Design review: a nanobody against an Escherichia coli NleG effector

The starting design is a nanobody (VHH) that sits against a helix and neighbouring loops of an NleG family type III secretion effector from Escherichia coli. All structures are computed, and each gain or loss reflects how a prediction rates the variant's interface, with nothing measured.

Target sequence: TLCEPEDGVFMRNSMNSNVCMLYEKMALIQLVKTRAAHPLSRESIAVSMIVGRDNCAFDPDRGNFVLKN

Starting nanobody: QVQLQESGGGLEQPGGSLRLSCATSGVSVSEAMIGWYRQAPGKQRELVATFLAENVTYYADFVEGRFTISRDNAKNTVYLQMNGLRPEDTAVYYCHAFQLPFGGRDPHDYWGQGTQVTVSS

Numbering is sequential along each chain and follows no antibody scheme. In CDR2, Leu52 and Tyr58 lie against target Lys25 and Ile29, Ala53 meets target Ile50, and Val56 meets target Val9 and Val51. Met33 of CDR1 and Phe98 and Leu100 of CDR3 gather around target Val32, while Phe102 reaches target Met15 and Ala46. Target Lys33 forms a hydrogen bond with framework Tyr37 and a salt bridge with CDR3 Asp109. Each mutant is made from, and compared with, the incumbent, the best nanobody so far.

1. L52W ranks far lower than the starting design. Leu52 rests against target Lys25 and Ile29, and with tryptophan there the nanobody cannot be placed reliably. The indole may be too bulky for this spot on the helix.

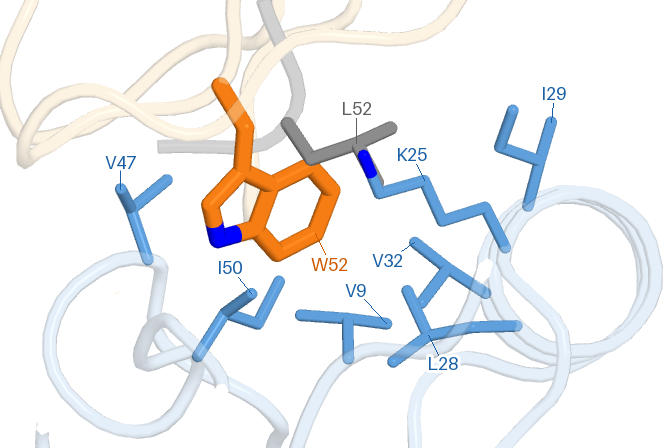
L52W overlaid on the earlier pose, with the old side chain gray, the new one orange, and target residues including Lys25 and Ile29 blue. Throughout, dashed lines are the polar contacts of just the one model drawn; the discussion ignores those that don't recur across predictions.

2. S30F+Y58F+L100W is predicted to impair binding. Phe30 stays at the fringe, Phe58 keeps the tyrosine's contacts, and Trp100 meets target Val32, Ile45, Ala46 and Val47 as leucine does. Nanobody Val56 even adds target Ile50, so the contacts do not explain the loss.

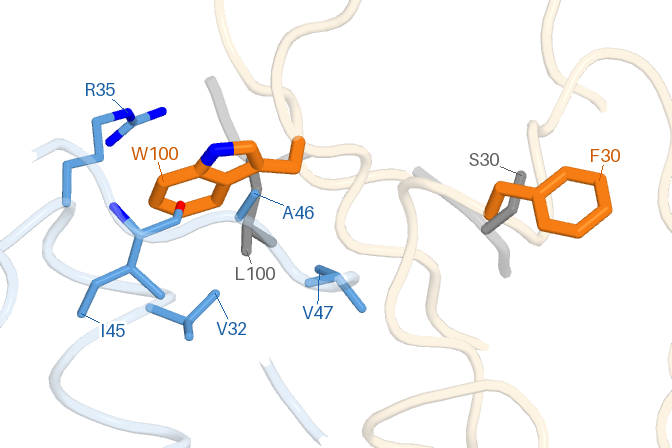
L100W and S30F with target Val32, Ile45, Ala46 and Val47.

3. Y58I+L100F+P101Y brings a large predicted loss. It removes the ring lying along target Lys25, Met26 and Ile29, enlarges the side chain beside target Val32, and replaces a proline that may shape CDR3. No dependable pose emerges to show which matters.

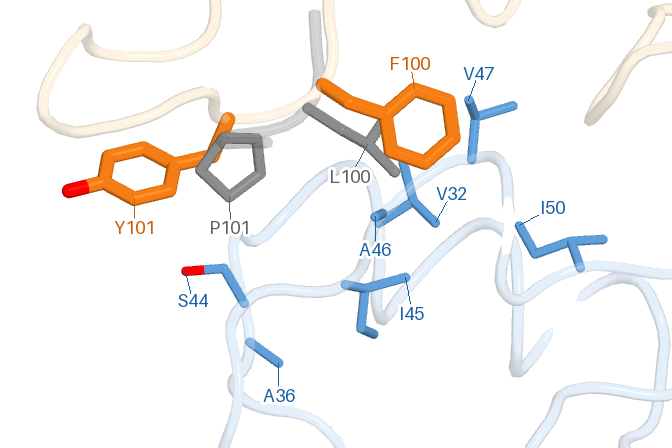
L100F and P101Y with target Val32, Ala36 and Ser44 through Val47.

4. A32V+L52V+P101R is expected to be a much weaker binder. Its placement is uncertain. Nanobody Ala32 and Pro101 only graze the target in the incumbent, so suspicion falls on Val52, which may be too short to reach target Lys25 and Ile29, though that change is not isolated.

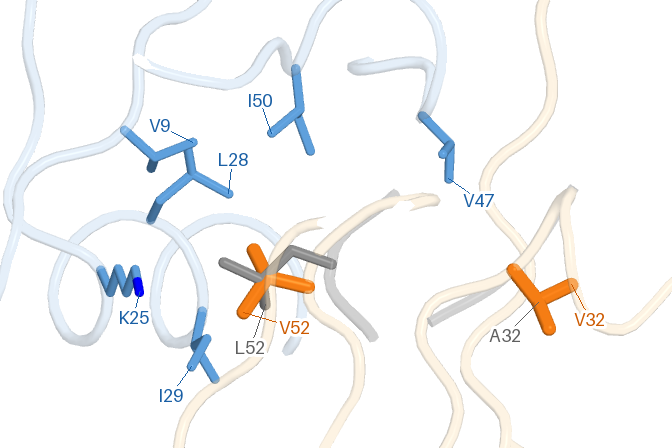
L52V and A32V with target Lys25, Ile29 and Val47.

5. L52N ranks far below the incumbent. Asparagine is close to leucine in size but polar, and the complex no longer settles into a reliable arrangement. Together with L52W, this suggests that target Ile29 and the hydrocarbon stem of target Lys25 favor a nonpolar partner of leucine's shape.

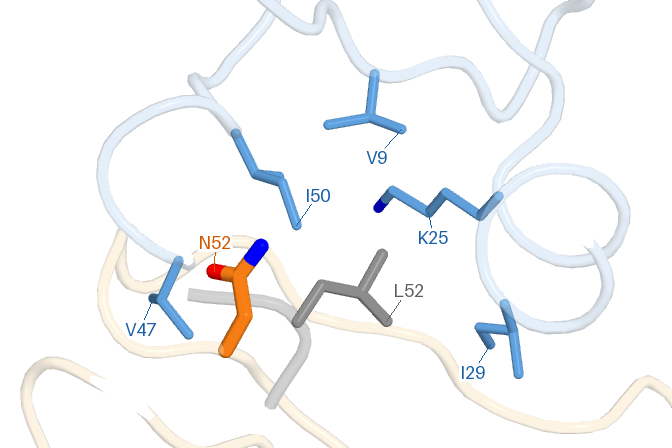
L52N overlaid on the earlier pose, with target Lys25, Ile29 and Ile50.

6. A32L+V56E+L100I gives a predicted loss. Glu56 leaves target Val51 but gains a salt bridge to target Lys25 and a hydrogen bond to the backbone of target Arg53. Ile100 keeps leucine's partners, and Leu32 makes no lasting contact. The new polar bonds may not repay the cost of partly burying a charge, or the other changes may be responsible.

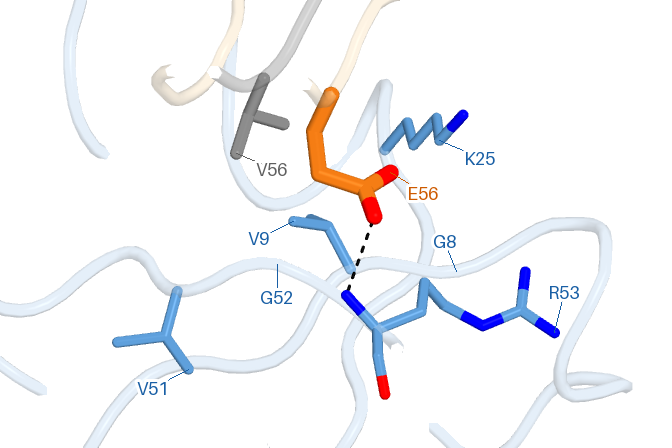
V56E with target Val9, Lys25, Val51 and Arg53.

7. V56Y is predicted to impair binding severely. Valine fits against target Val9 and Val51, whereas tyrosine leaves the pose unresolved. This edge of the site probably has little room for a large ring.

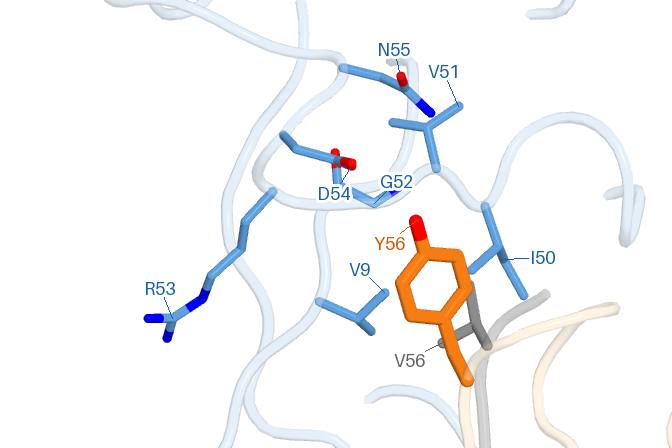
V56Y with target Val9 and Ile50 through Asn55.

8. V29S+A53E+F98G ranks far lower. The mutant has no trustworthy pose. Nanobody Val29 is peripheral, but Glu53 puts a charge where alanine meets target Ile50, and Gly98 removes the side chain covering target Val32 and Lys33. Either could be costly.

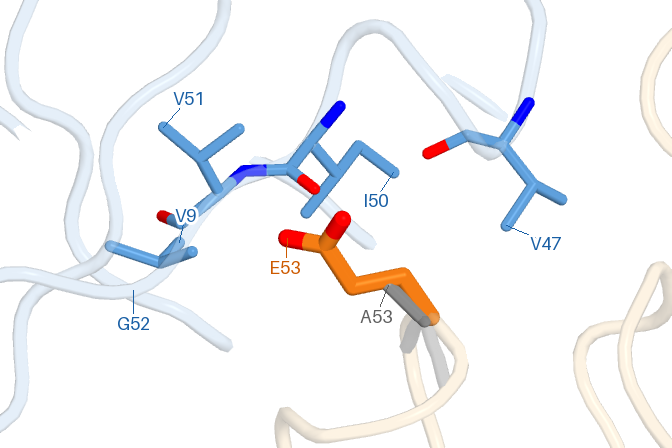
A53E overlaid on the earlier pose, with target Val47, Ile50 and Val51.

9. F98L+L100A+F102Y is predicted to improve binding and becomes the incumbent. Leu98 keeps target Val32 and Lys33, while Ala100 gives up most of leucine's contact. Tyr102 retains target Met15 and Ala46, adds Ser44, Ile45 and Met49, and forms a backbone-to-backbone hydrogen bond with that isoleucine. Nanobody Met33 also gains target Ile29. Smaller side chains may let CDR3 settle closer to the target loop, although no change can be credited alone.

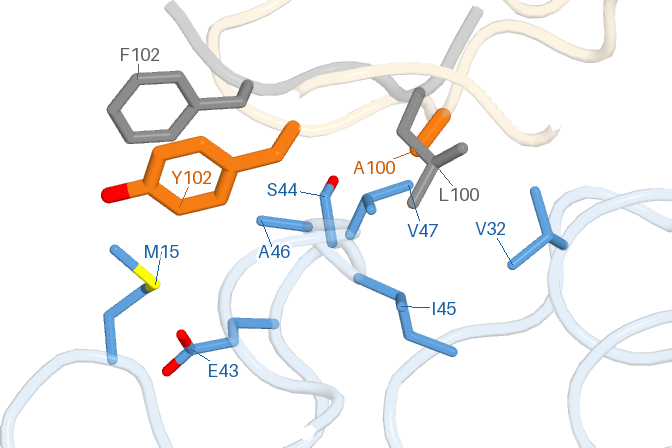
F102Y and L100A with target Met15, Val32 and Ser44 through Val47.

10. L52R+L98I+Y102P produces a large predicted loss. No reliable complex emerges, and each change has a plausible cost. Arg52 brings charge toward target Ile29, Ile98 alters the branching beside target Val32, and Pro102 removes both the ring and the backbone NH next to target Ile45.

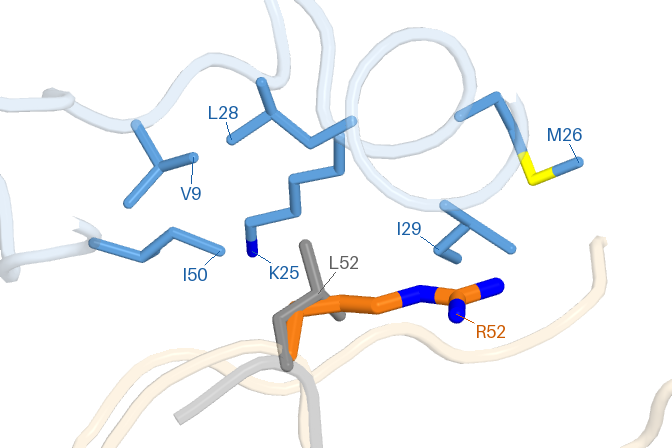
L52R overlaid on the earlier pose, with target Lys25, Leu28 and Ile29.

11. E31D ranks higher and is carried forward. The CDR1 side chain keeps its charge and shortens by one carbon. Both versions only brush target Val47, so the contacts leave this gain unexplained.

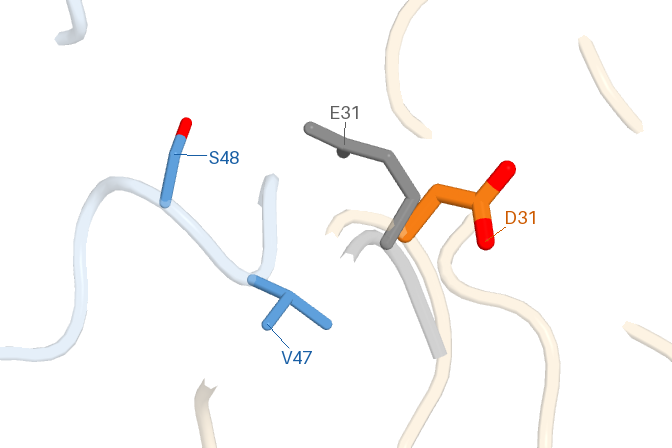
E31D with target Val47 and Ser48.

12. T50I+A53S+D109Y is expected to bind much more weakly. Nanobody Ile50 stays marginal, and Ser53 hydrogen-bonds to the backbone of target Ile50. Tyr109 bonds to the backbone of target Lys33, replacing an aspartate that by now has no stable contact. However, nanobody Tyr102 loses its backbone bond to target Ile45, and nanobody Val56 and Pro101 lose contacts. The new bonds may come at the price of a poorer overall fit.

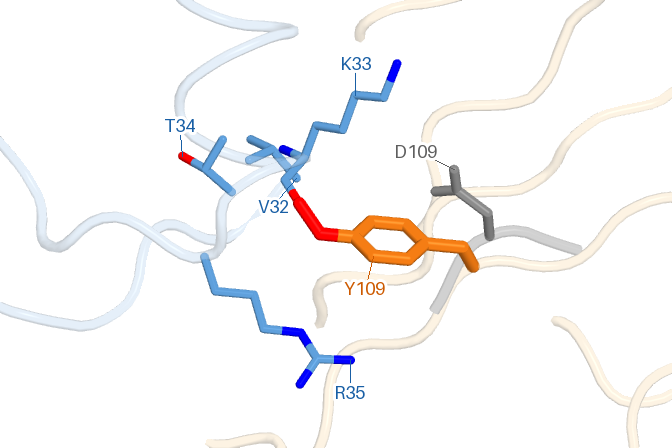
D109Y with target Val32 through Arg35.

13. S30W+P101K+P107W ranks lower. Trp30 remains peripheral, and Lys101 loses proline's contact with target Ser44. Trp107 keeps target Arg35 and adds target Val32, Val47 and a hydrogen bond to the Ile45 backbone. Meanwhile nanobody Tyr102 loses its own bond to that backbone, and Val56 leaves target Ile50 and Val51, suggesting that the added contacts displace existing ones.

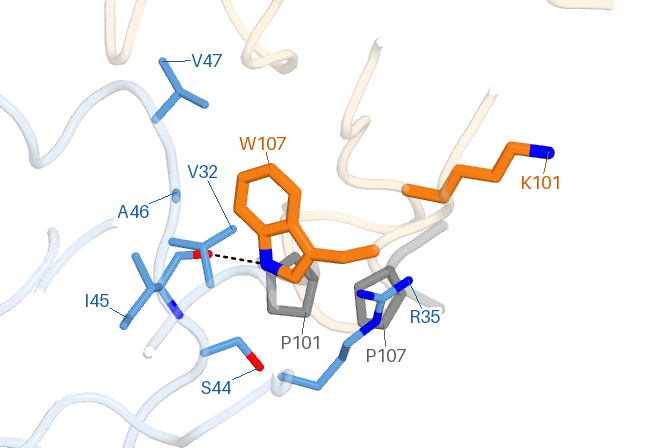
P107W and P101K with target Val32, Arg35, Ser44 and Ile45.

14. T57S+G104P+P107E yields a predicted gain and is the new incumbent. Ser57 preserves the backbone hydrogen bond to target Lys25. Pro104 and Glu107 only skim target Arg35, which Pro107 held more closely. Elsewhere, nanobody Leu47, Thr50 and Leu52 gain target Met26, Ile29 and Leu28 respectively, while nanobody Val56 and Pro101 shed contacts. The benefit may come from reseating against the helix, but the changes cannot be separated.

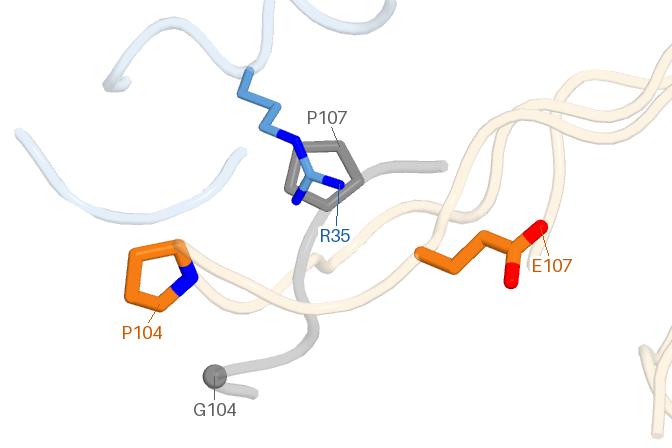
P107E and G104P with target Arg35, the old binder overlaid on the new pose.

15. A100Y+P104I+H108L is predicted to impair binding greatly. Tyr100 touches more nonpolar surface but lacks alanine's backbone bond to target Val47, and Ile104 has no steady partner. Leu108 loses histidine's hydrogen bonds to target Arg35 and the backbone of target Val32 and Lys33. The recently gained helix contacts of nanobody Thr50 and Leu52 also go. Extra bulk appears not to make up for these losses.

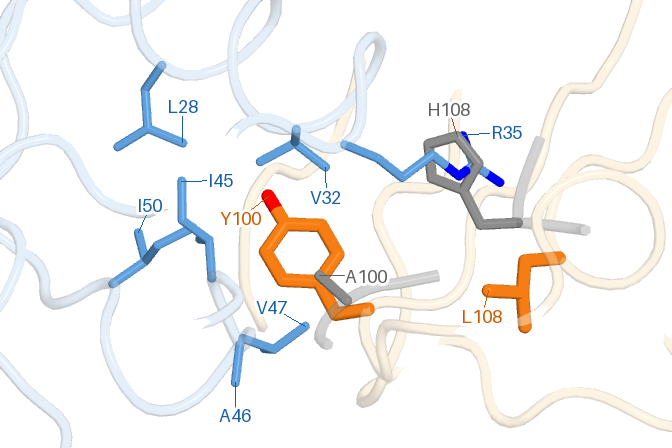
A100Y and H108L with target Val32, Arg35, Ala46 and Val47.

16. R105S ranks about level with the incumbent, which stays. Arg105 makes only glancing contact with target Arg35, and serine makes none that persists. This side chain seems to contribute little, despite the neighbouring like charges.

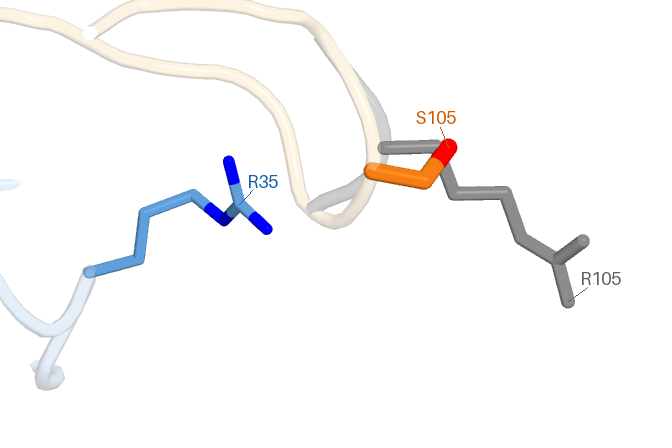
R105S with target Arg35.

17. M33L+A53D+A100I ranks far lower. The nanobody cannot be positioned with confidence. Leu33 replaces a flexible side chain on target Ile29 and Val32, Asp53 brings charge toward target Ile50, and Ile100 may crowd the backbone bond to target Val47. Any of these could contribute.

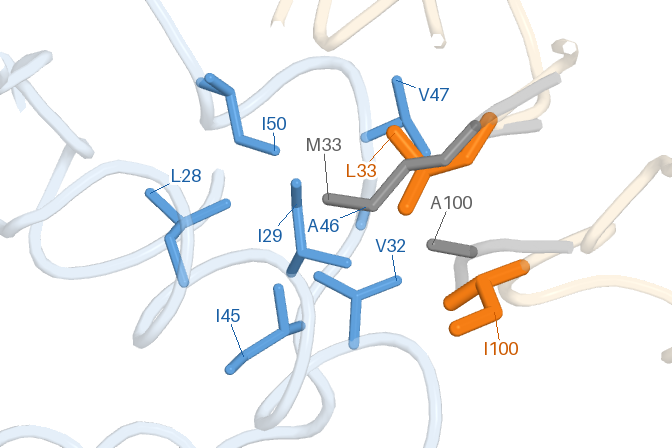
A100I and M33L with target Ile29, Val32, Ala46 and Val47.

18. M33F+L98Y+D109R is expected to be a far weaker binder. Phe33 leaves target Ile29 for the stretch from target Ile45 to Ile50. Tyr98 trades target Val32 and Lys33 for Arg35, and nanobody Arg109 stays marginal. Nanobody Leu47, Thr50 and Leu52 all lose helix contacts, so the larger rings may lever the binder away from that helix.

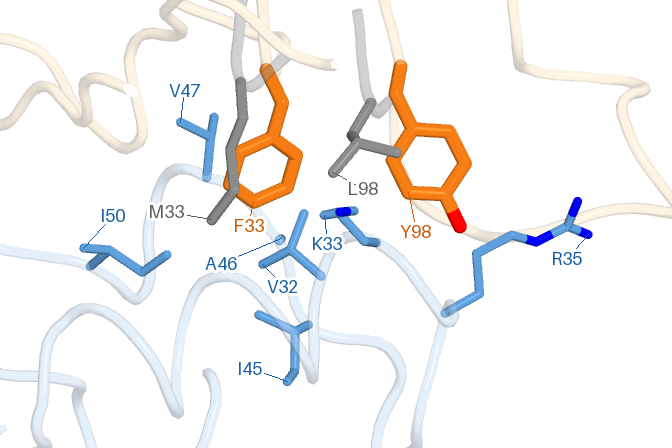
M33F and L98Y with target Val32, Lys33, Arg35 and Ile45.

The best design is mutant 14, which carries E31D+T57S+F98L+L100A+F102Y+G104P+P107E. It ranks far higher than the start, and its interface is predicted with confidence.

Final nanobody: QVQLQESGGGLEQPGGSLRLSCATSGVSVSDAMIGWYRQAPGKQRELVATFLAENVSYYADFVEGRFTISRDNAKNTVYLQMNGLRPEDTAVYYCHALQAPYGPRDEHDYWGQGTQVTVSS

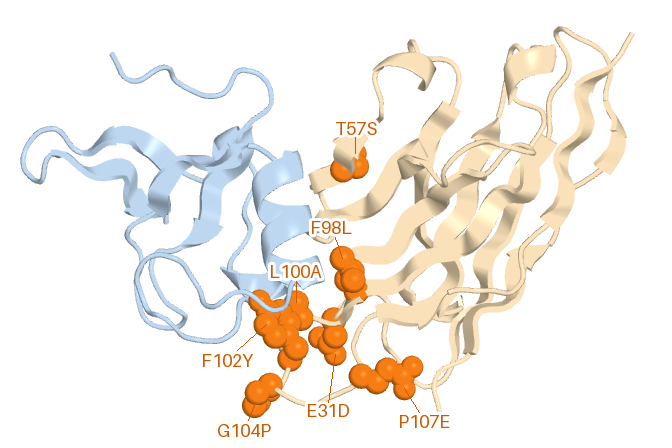
The final complex, with the target pale blue, the binder pale orange and side chains that differ from the start as orange spheres.

The predictions favor a close, mostly nonpolar fit along the target helix from Lys25 to Lys33, supplied by nanobody Met33, Leu47, Thr50, Leu52, Tyr58 and Leu98. The clearest evidence is for leucine at position 52, where a larger and a polar replacement each bring a large predicted loss alone. Nearby, small nonpolar residues appear preferred: Ala53 against target Ile50 and Val56 against target Val9.

In CDR3, the favored combination is a small Ala100 whose backbone pairs with target Val47, Tyr102 reaching target Arg35, Ala36 and Ser44, and His108 hydrogen-bonding to the end of the helix. The backbones of nanobody Gly103 and Asp106 also hold target Arg35. These preferences rest on combined changes and are less certain. In CDR1, aspartate is favored over glutamate at position 31 for no visible reason.

The predictions argue against tyrosine at nanobody position 56 and, more tentatively, against acids at 53 and large side chains at 33 and 100. Above all, they disfavor new contacts gained at the expense of the fit along the helix or the backbone bonds made by CDR3.